The target is acyl carrier protein, with this sequence: MNRAQARAAVHLLIRHWLDEPVDFDDQNGLSELGLDRDDIEALLWRLEDRFDLGVLPREEQRALGQLERVDDLVQWLLEKARQNQD

The starting antibody Fv: VH: EVQLVQSGAEVKKPGSSVKVSCKASGGTKKLLANSWVRQAPGQGLEWMGGIDPVEQIINYAQKFQGRVTITADESTSTAYMELSSLRSEDTAVYYCARDNPYDPHFLASWGQGTLVTVSS VL: NFMLTQPHSVSESPGKTVTISCTRSSGKFNNNRVYWYQQRPGSAPTTVIYRGYYRPSGVPDRFSGSIDSSSNSASLTISGLKTEDEADYYCQSYDYSNQEKVFGGGTKLTVL

Co-folded model of the target and the binder:
């Protein structure tokens, strides 16, 4: 998975998740878009599901404490996709 | 929290159809991804189909494709499952279940079950 | 698609620990999409574990879940067994290729 693919997946998922169309880019804050901790956790689960990722509970909770911007979610997905390769 | 109340038991003849209703109460407006699961007497659980909350489409298990129809009425918070061309092996308890809003693969709430008996 | 295989029955004494396995027939368990349901006779199922590891509110902490990718299986572990734990237990996962929820065959737990 390259950055363009990860970015596209994250952006599509966030647009689908939001009730109203909102223009945003990678530098937008997740809370600024109205996403609370439960929303962000659900987004992680949806990405894990889509890309067949096995992420341990402690790693999910660590990520939830560190994810602030859309780009953070893109980088998180890239990292987990690389770790999930044998 | 959310309660799922199903229609009553039914006795049907082979070749006919049955339509089971499932009403959600407890306040949520969303008829988010409902699943239908059946259990024949003494047997295990078998998923029949449900609404995919990500794609907003209805998916049917391959075994039931062409015989099962899942619909919903948002104004009454009621989901329906209709199974056609009934056979004796369709005798089962039919459950509706509601997916968790945040994890659509998680059957978080279950209805009480509806016994459908198919006999001559 | 894949199948989930569970032992037909397991038994153990009160106070002991039991583990119920759920083995995937094809493709790897690389993910956490495993759910465990308890069904007592005459009742609808209830969830005891979701996403392989988590307990819903109200489920005792003596229920735990795990996934072992090397054996391609998930497990439900019940410690400190009580007679009220006697029930049927089903694992469930999701088949993304066919967009279907897949149940295991179920395991009858007897507490003697």
């Amino acid at each position: 998975m390259n950055r363009a693919q990860a970015r596209a997946a994250v952006h599509l998922l966030i647009r689908h998740w939001l009730d109203e169309p909102v223009d945003f880019d990678d530098q937008n804050g997740l809370s600024e878009l109205g996403l609370d901790r439960d929303d962000i956790e659900a987004l992680l689960w949806r990405l894990e599901d889509r890309f067949d990722l096995g992420v341990l509970p402690r790693e999910e909770q660590r990520a939830l404490g560190q994810l602030e911007r859309v780009d953070d979610l893109v980088q998180w997905l890239l990292e987990k996709a690389r770790q999930n390769q044998d | 929290e959310v309660q799922l109340v199903q229609s009553g038991a039914e006795v049907k003849k082979p070749g006919s159809s049955v339509k089971v209703s499932c009403k959600a109460s407890g306040g949520t407006k969303k008829l988010l991804a409902n699943s239908w699961v059946r259990q024949a007497p003494g047997q295990g659980l078998e998923w029949m189909g449900g609404i995919d909350p990500v794609e907003q489409i209805i998916n049917y298990a391959q075994k039931f494709q062409g015989r099962v129809t899942i619909t919903a009425d948002e104004s009454t918070s009621t989901a329906y499952m209709e199974l056609s061309s009934l056979r004796s092996e369709d005798t089962a308890v039919y459950y509706c279940a509601r997916d968790n809003p945040y994890d659509p693969h998680f059957l978080a709430s279950w209805g009480q079950g509806t016994l459908v008996t198919v006999s001559s | 698609n894949f199948m989930l295989t569970q032992p037909h029955s397991v038994s153990e004494s009160p106070g002991k620990t039991v583990t119920i396995s759920c083995t995937r027939s094809s493709g790897k368990f690389n993910n956490n999409r495993v759910y465990w349901y308890q069904q007592r006779p005459g009742s609808a199922p209830t969830t005891v574990i979701y996403r392989g590891y988590y307990r819903p509110s109200g489920v005792p902490d003596r229920f735990s879940g795990s996934i072992d990718s090397s054996s391609n299986s998930a497990s439900l572990t019940i410690s400190g067994l009580k007679t009220e734990d006697e029930a049927d237990y089903y694992c469930q996962s999701y088949d993304y290729s066919n967009q279907e929820k897949v149940f295991g065959g179920g395991t009858k737990l007897t507490v003697l």

All structures and effects described here were predicted by a model rather than measured, and real binding may differ.

The first variant carried light N31W/R51N (numbering runs sequentially along each chain), and its predicted binding was far weaker than that of the starting design, which remained the reference. Light N31 had hydrogen-bonded to target D52, while light R51 had rested on target W45 and formed salt bridges with target E48 and D49. The variant could not be placed reliably on the target. Losing a positive charge beside acidic residues was a plausible cause, though the bulky tryptophan may also have contributed.

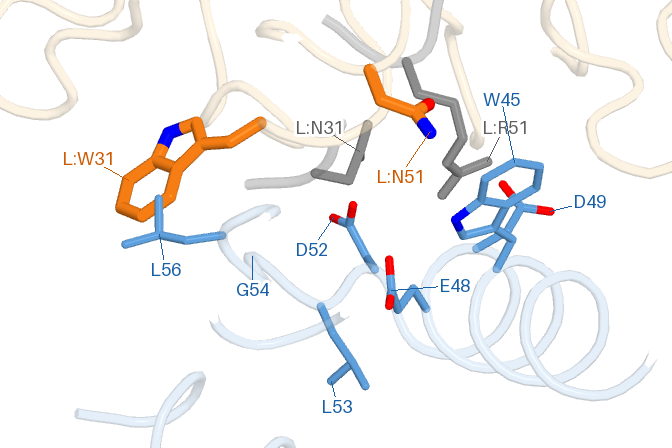
Light N31W/R51N near target W45, E48, D49 and D52, with old side chains in gray, new ones in orange and target residues in blue. Only one of the repeated predictions is pictured each time, with dashes for its possible hydrogen bonds; a bond that most other predictions lack is treated as absent in the text.

Light N30K underperformed the reference in silico. The backbone of light N30 had hydrogen-bonded to the backbone of target G54, and with lysine no trustworthy binding mode emerged. Lysine has the same backbone groups, so the asparagine may have mattered by shaping its loop, CDR-L1.

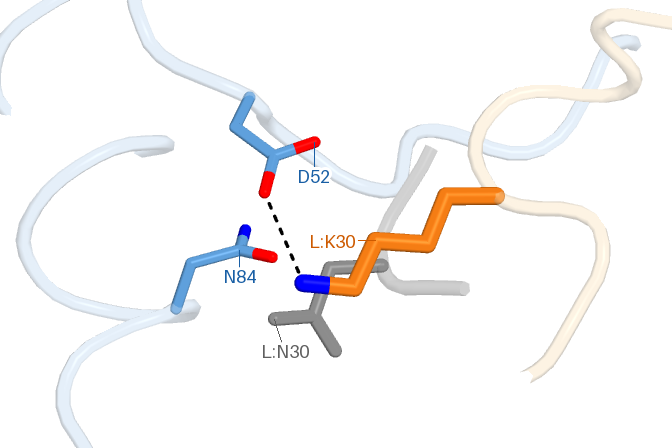
Light N30K with target D52 and N84.

Light E100R greatly improved predicted binding and became the reference. Neither side chain at this CDR-L3 position made lasting contact with the target, although light N31 gained packing against target D52. The contacts hardly explained so large an effect. Swapping a negative charge for a positive one may have suited the acidic target surface from a distance.

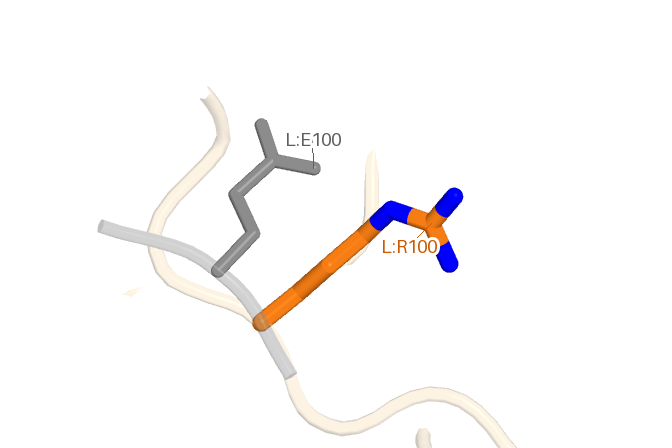
Light E100R, with no target residue close enough to draw.

Heavy Y102R with light N30K was expected to hurt considerably. In CDR-H3, the arginine kept the tyrosine's packing against target W17, D38 and A42 and added a salt bridge to target D38. However, light K30 lacked the backbone bond to target G54, and light N31 lost its hold on target D52. Since light N30K had already underperformed alone, the arginine was not necessarily at fault.

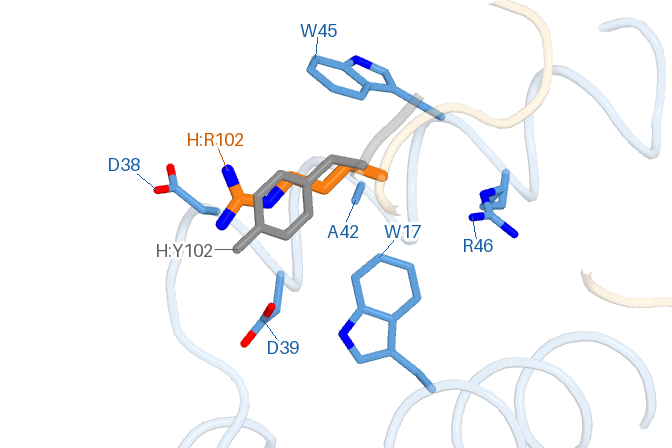
Heavy Y102R among target W17, D38, A42 and W45.

With light N31P/Y53I, predicted binding fell sharply. Light N31 had hydrogen-bonded to target D52, and light Y53 in CDR-L2 had lain against target L56 and P57. The new complex was too uncertain to interpret. Proline restricts the backbone and isoleucine lacks a flat ring, so either change could have disturbed the fit.

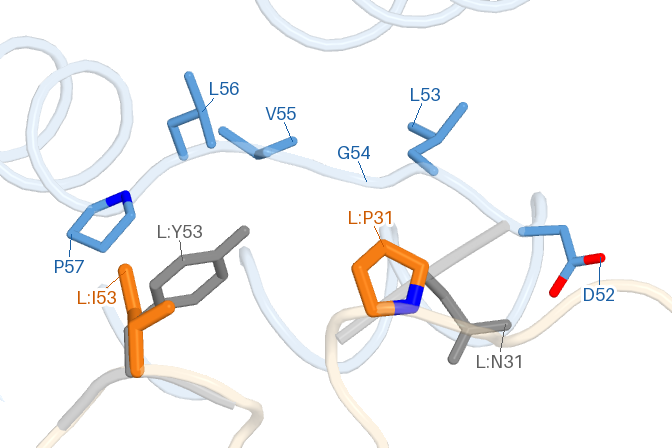
Light N31P/Y53I laid onto the reference pose, near target D52, L56 and P57.

Heavy L31K, in CDR-H1, underperformed by a wide margin in silico. The leucine had made no consistent target contact, and the lysine only grazed target H16 and D19. Salt bridges appeared elsewhere, including from heavy D52 and E55 to target R46, while light Y50 lost its packing on target W45. These mixed shifts did not clearly account for the drop.

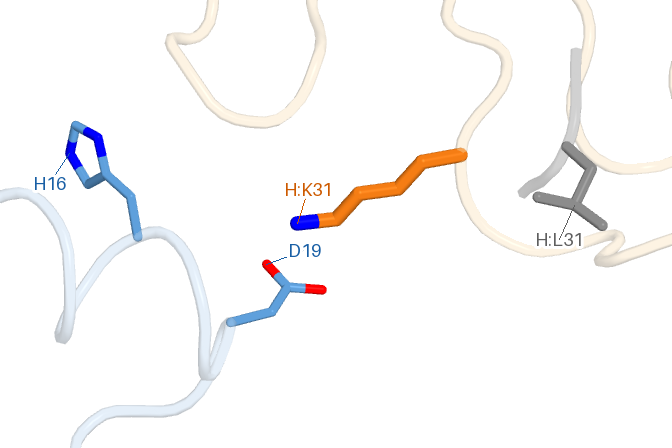
Heavy L31K near target H16 and D19, with the old binder laid onto the new pose.

Next came heavy V54L in CDR-H2, which made predicted binding much weaker. The valine had only brushed target R46, yet with leucine the model found no dependable arrangement. So slight a contact left the result unexplained.

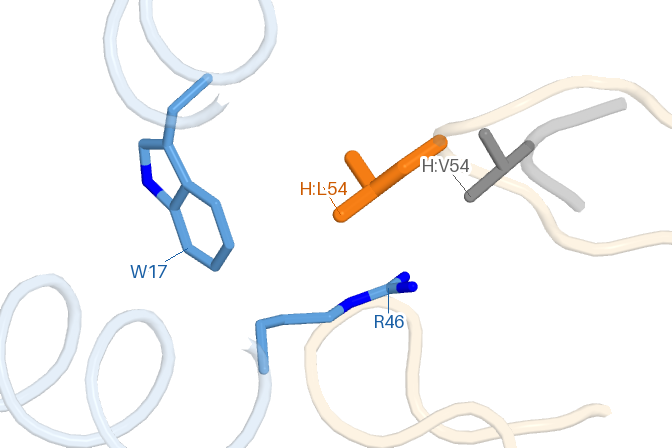
Heavy V54L with target W17 and R46.

Light Y53L/Y54P was expected to hurt badly. Light Y53 had covered target L56 and P57, while light Y54 had leaned on target P57 and hydrogen-bonded to target E60 and Q61. The variant had no reliable placement, perhaps because both aromatic rings and their hydroxyls were gone, or because proline distorted the loop.

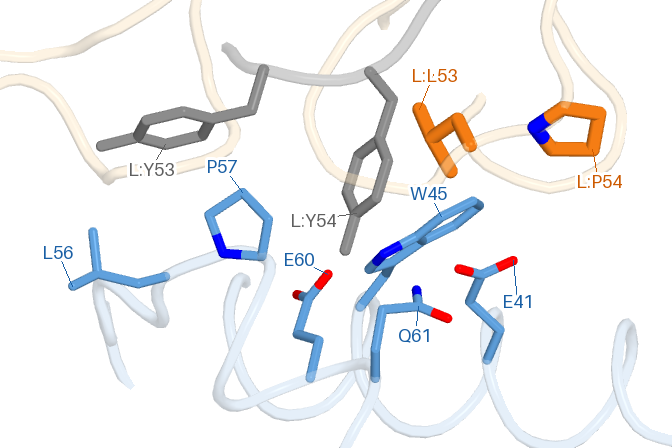
Light Y53L/Y54P laid onto the reference pose, beside target L56, P57, E60 and Q61.

Light N30A strongly reduced predicted binding. In the reference, the asparagine touched target D52 as well as making its backbone bond to target G54. Alanine left the binding mode uncertain, suggesting that lysine's size and charge had not been the whole problem earlier.

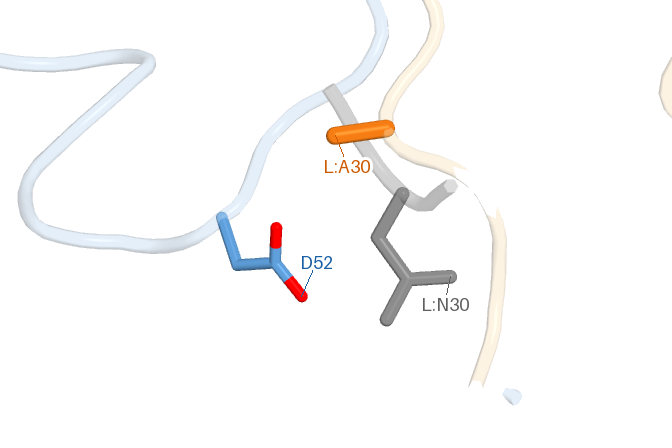
Light N30A beside target D52.

At the same position, light N30D gave far weaker predicted binding, again without a convincing complex. Aspartate nearly matches asparagine in shape, and its charge might have repelled target D52. With positive, small and negative replacements all underperforming, though, the simpler inference was that the loop favored the neutral amide itself.

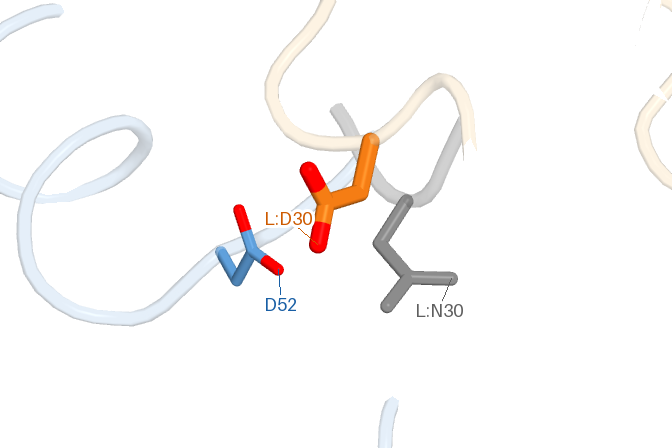
Light N30D laid onto the reference pose, beside target D52.

Light Y54S substantially underperformed in silico, and its position on the target was unresolved. Serine retains a hydroxyl but is much shorter than tyrosine. It probably could neither cover target P57 nor reach target E60 and Q61.

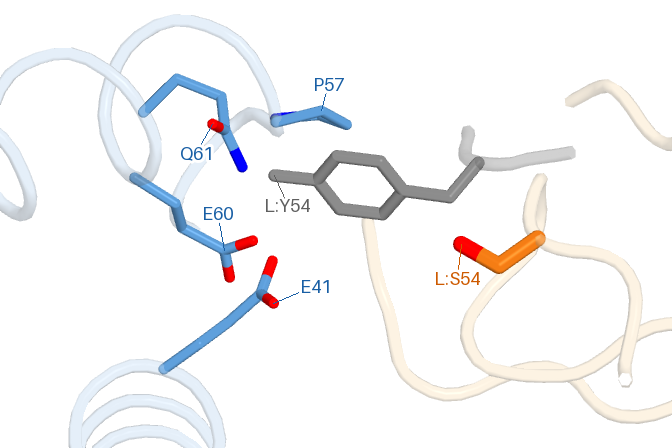
Light Y54S with target P57, E60 and Q61.

Heavy Y102K/L107M outperformed the reference in silico, and both CDR-H3 changes were carried forward. The lysine gave up the tyrosine's contact with target W17, packed along target D38, A42 and W45, and formed salt bridges with target D38 and E41. Heavy P101 also gained a backbone hydrogen bond to target R46. A greasy stem with a positive tip seemed well matched to this patch. Heavy position 107 had no stable target contact before or after, but neither change was tested alone, so the credit could not be divided.

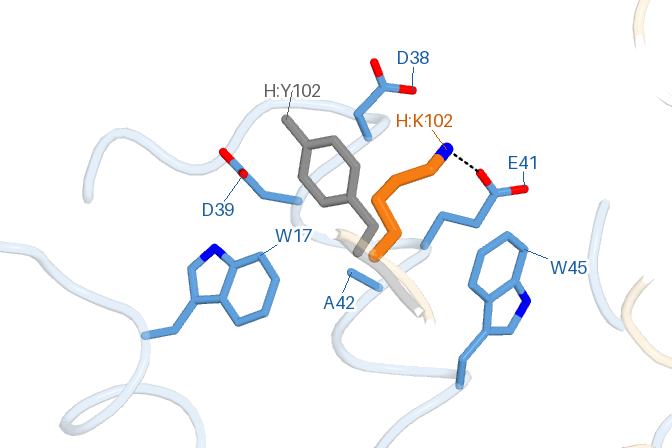
Heavy Y102K among target W17, D38, E41, A42 and W45.

Pairing heavy K102V with light N30I left predicted binding far below that of the new reference. No well-defined complex emerged. Valine could not replace the lysine's salt bridges to target D38 and E41, and isoleucine displaced the sensitive asparagine next to target G54. Either loss might have been enough.

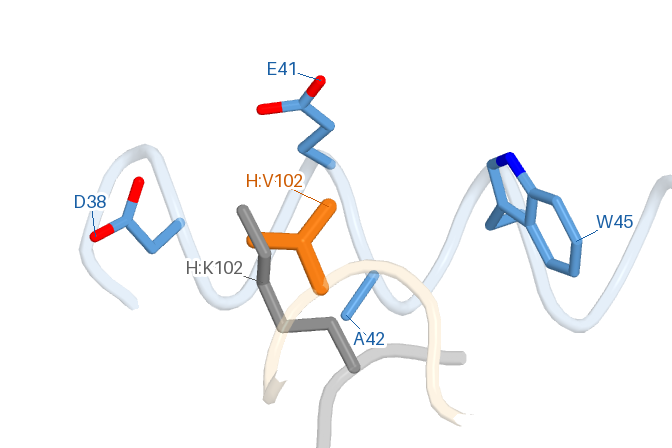
Heavy K102V with target D38, E41, A42 and W45.

Heavy D103Y was expected to hurt a great deal. The aspartate had rested on target W45, close to the like charge of target D49. Tyrosine kept the packing and removed that apparent repulsion, and CDR-L1 gained hydrogen bonds. However, heavy K102 lost contact with target W45, and heavy H105 with target D49. Replacing the aspartate may have unsettled CDR-H3.

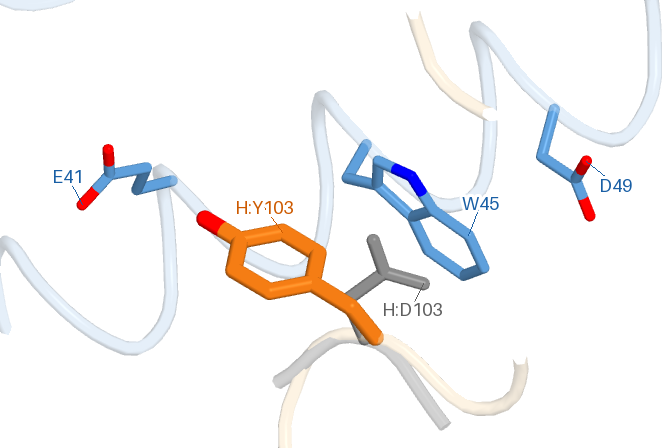
Heavy D103Y near target E41, W45 and D49.

Light R51V/Y54V fell far short of the reference in silico, and the model could not settle on how it met the target. Light R51 had lain against target W45 while pairing with target E48 and D49. Light Y54 had packed against target P57 and E60 and hydrogen-bonded to target E60 and Q61. The short, nonpolar side chain of valine can form neither salt bridges nor hydrogen bonds, so the variant probably lost two anchors in CDR-L2, though their shares of the effect could not be separated.

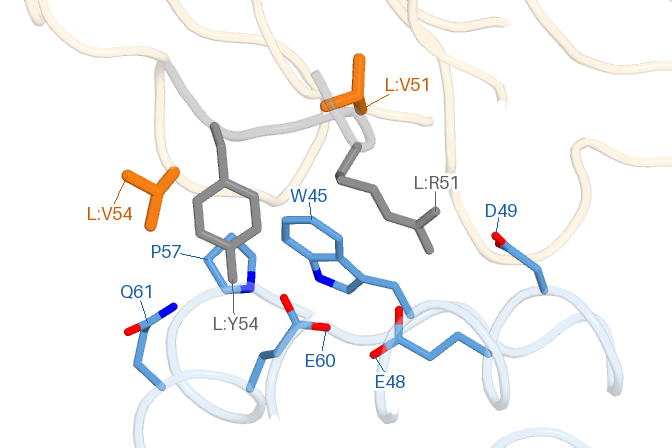
Light R51V/Y54V laid onto the reference pose, near target W45, E48, D49, P57, E60 and Q61.

For heavy D103G with light Y54H, predicted binding was much reduced. The antibody shifted on the target. The glycine only skimmed target W17, A42 and R46, and the histidine lay against target W45 instead of target P57, E60 and Q61. Heavy V54 and E55 found new partners, but these apparently did not offset the losses, which included the salt bridges from heavy K102.

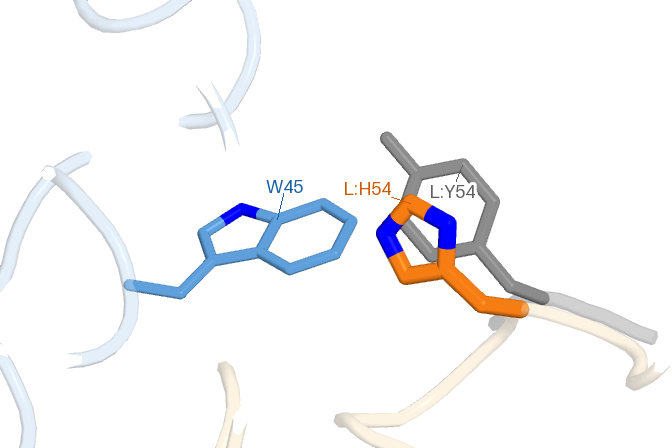
Light Y54H beside target W45, with the old binder laid onto the new pose.

Light Y96S made predicted binding stronger and became the reference. In CDR-L3, the tyrosine had made only glancing contact with target D49, and the serine had no regular partner on the target. Light N30 gained packing against target D52, while heavy H105 lost its contacts with target D49 and light R33 lost a hydrogen bond to that residue's backbone. A smaller side chain may have let the neighboring loops settle, but the contacts alone did not explain the gain.

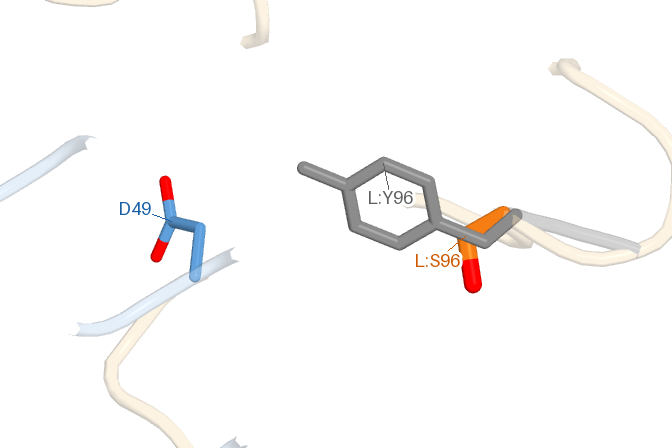
Light Y96S near target D49.

The best design overall combined heavy Y102K/L107M with light Y96S/E100R, and it far outperformed the starting design in silico. Its sequence was: VH: EVQLVQSGAEVKKPGSSVKVSCKASGGTKKLLANSWVRQAPGQGLEWMGGIDPVEQIINYAQKFQGRVTITADESTSTAYMELSSLRSEDTAVYYCARDNPKDPHFMASWGQGTLVTVSS VL: NFMLTQPHSVSESPGKTVTISCTRSSGKFNNNRVYWYQQRPGSAPTTVIYRGYYRPSGVPDRFSGSIDSSSNSASLTISGLKTEDEADYYCQSYDSSNQRKVFGGGTKLTVL

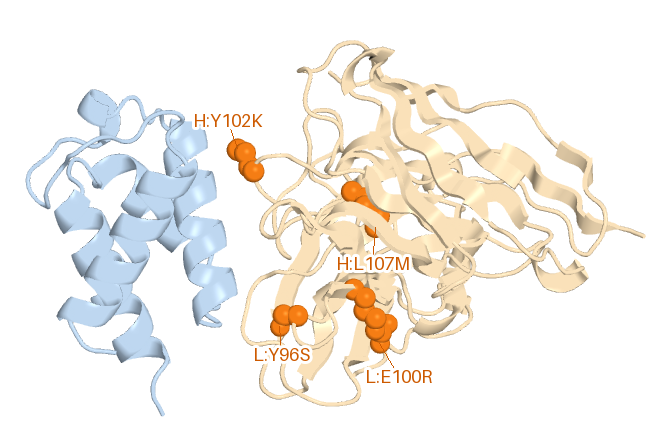
The whole final complex, with the target in pale blue, the binder in pale orange and the side chains of heavy Y102K/L107M and light Y96S/E100R as orange spheres.

Against this target, the predictions favored a binder that met the acidic helix with long, positively charged side chains. Heavy K102 paired with target D38 and E41, light R51 with target E48 and D49, and light R33 with target D49. In the middle of that patch, target W45 provided a shared packing surface for heavy K102 and D103 and light Y50 and R51. Arginine at light position 100 was also expected to help without any lasting contact. Placement mattered, however, since lysine at heavy position 31 or light position 30 reduced predicted binding.

Along the target loop from D52 to L56, the predictions favored small, neutral, polar residues. Light N30, N31 and N32 hydrogen-bonded to target G54, D52 and V55 respectively, and every variant that replaced light N30 underperformed. Around target L56 and P57, they favored the flat rings of light Y53 and Y54, with the latter also hydrogen-bonding to target E60 and Q61. At light position 96, by contrast, a small serine was preferred to a ring that hardly reached the target.

The changes to avoid, on these predictions, were replacing light N30 and shortening light Y54. Replacing light N31, R51 or Y53 also looked unfavorable, although those positions were only changed in pairs. Heavy V54 and D103 were best left alone as well, even though the first had only a marginal contact and the second sat near a like charge.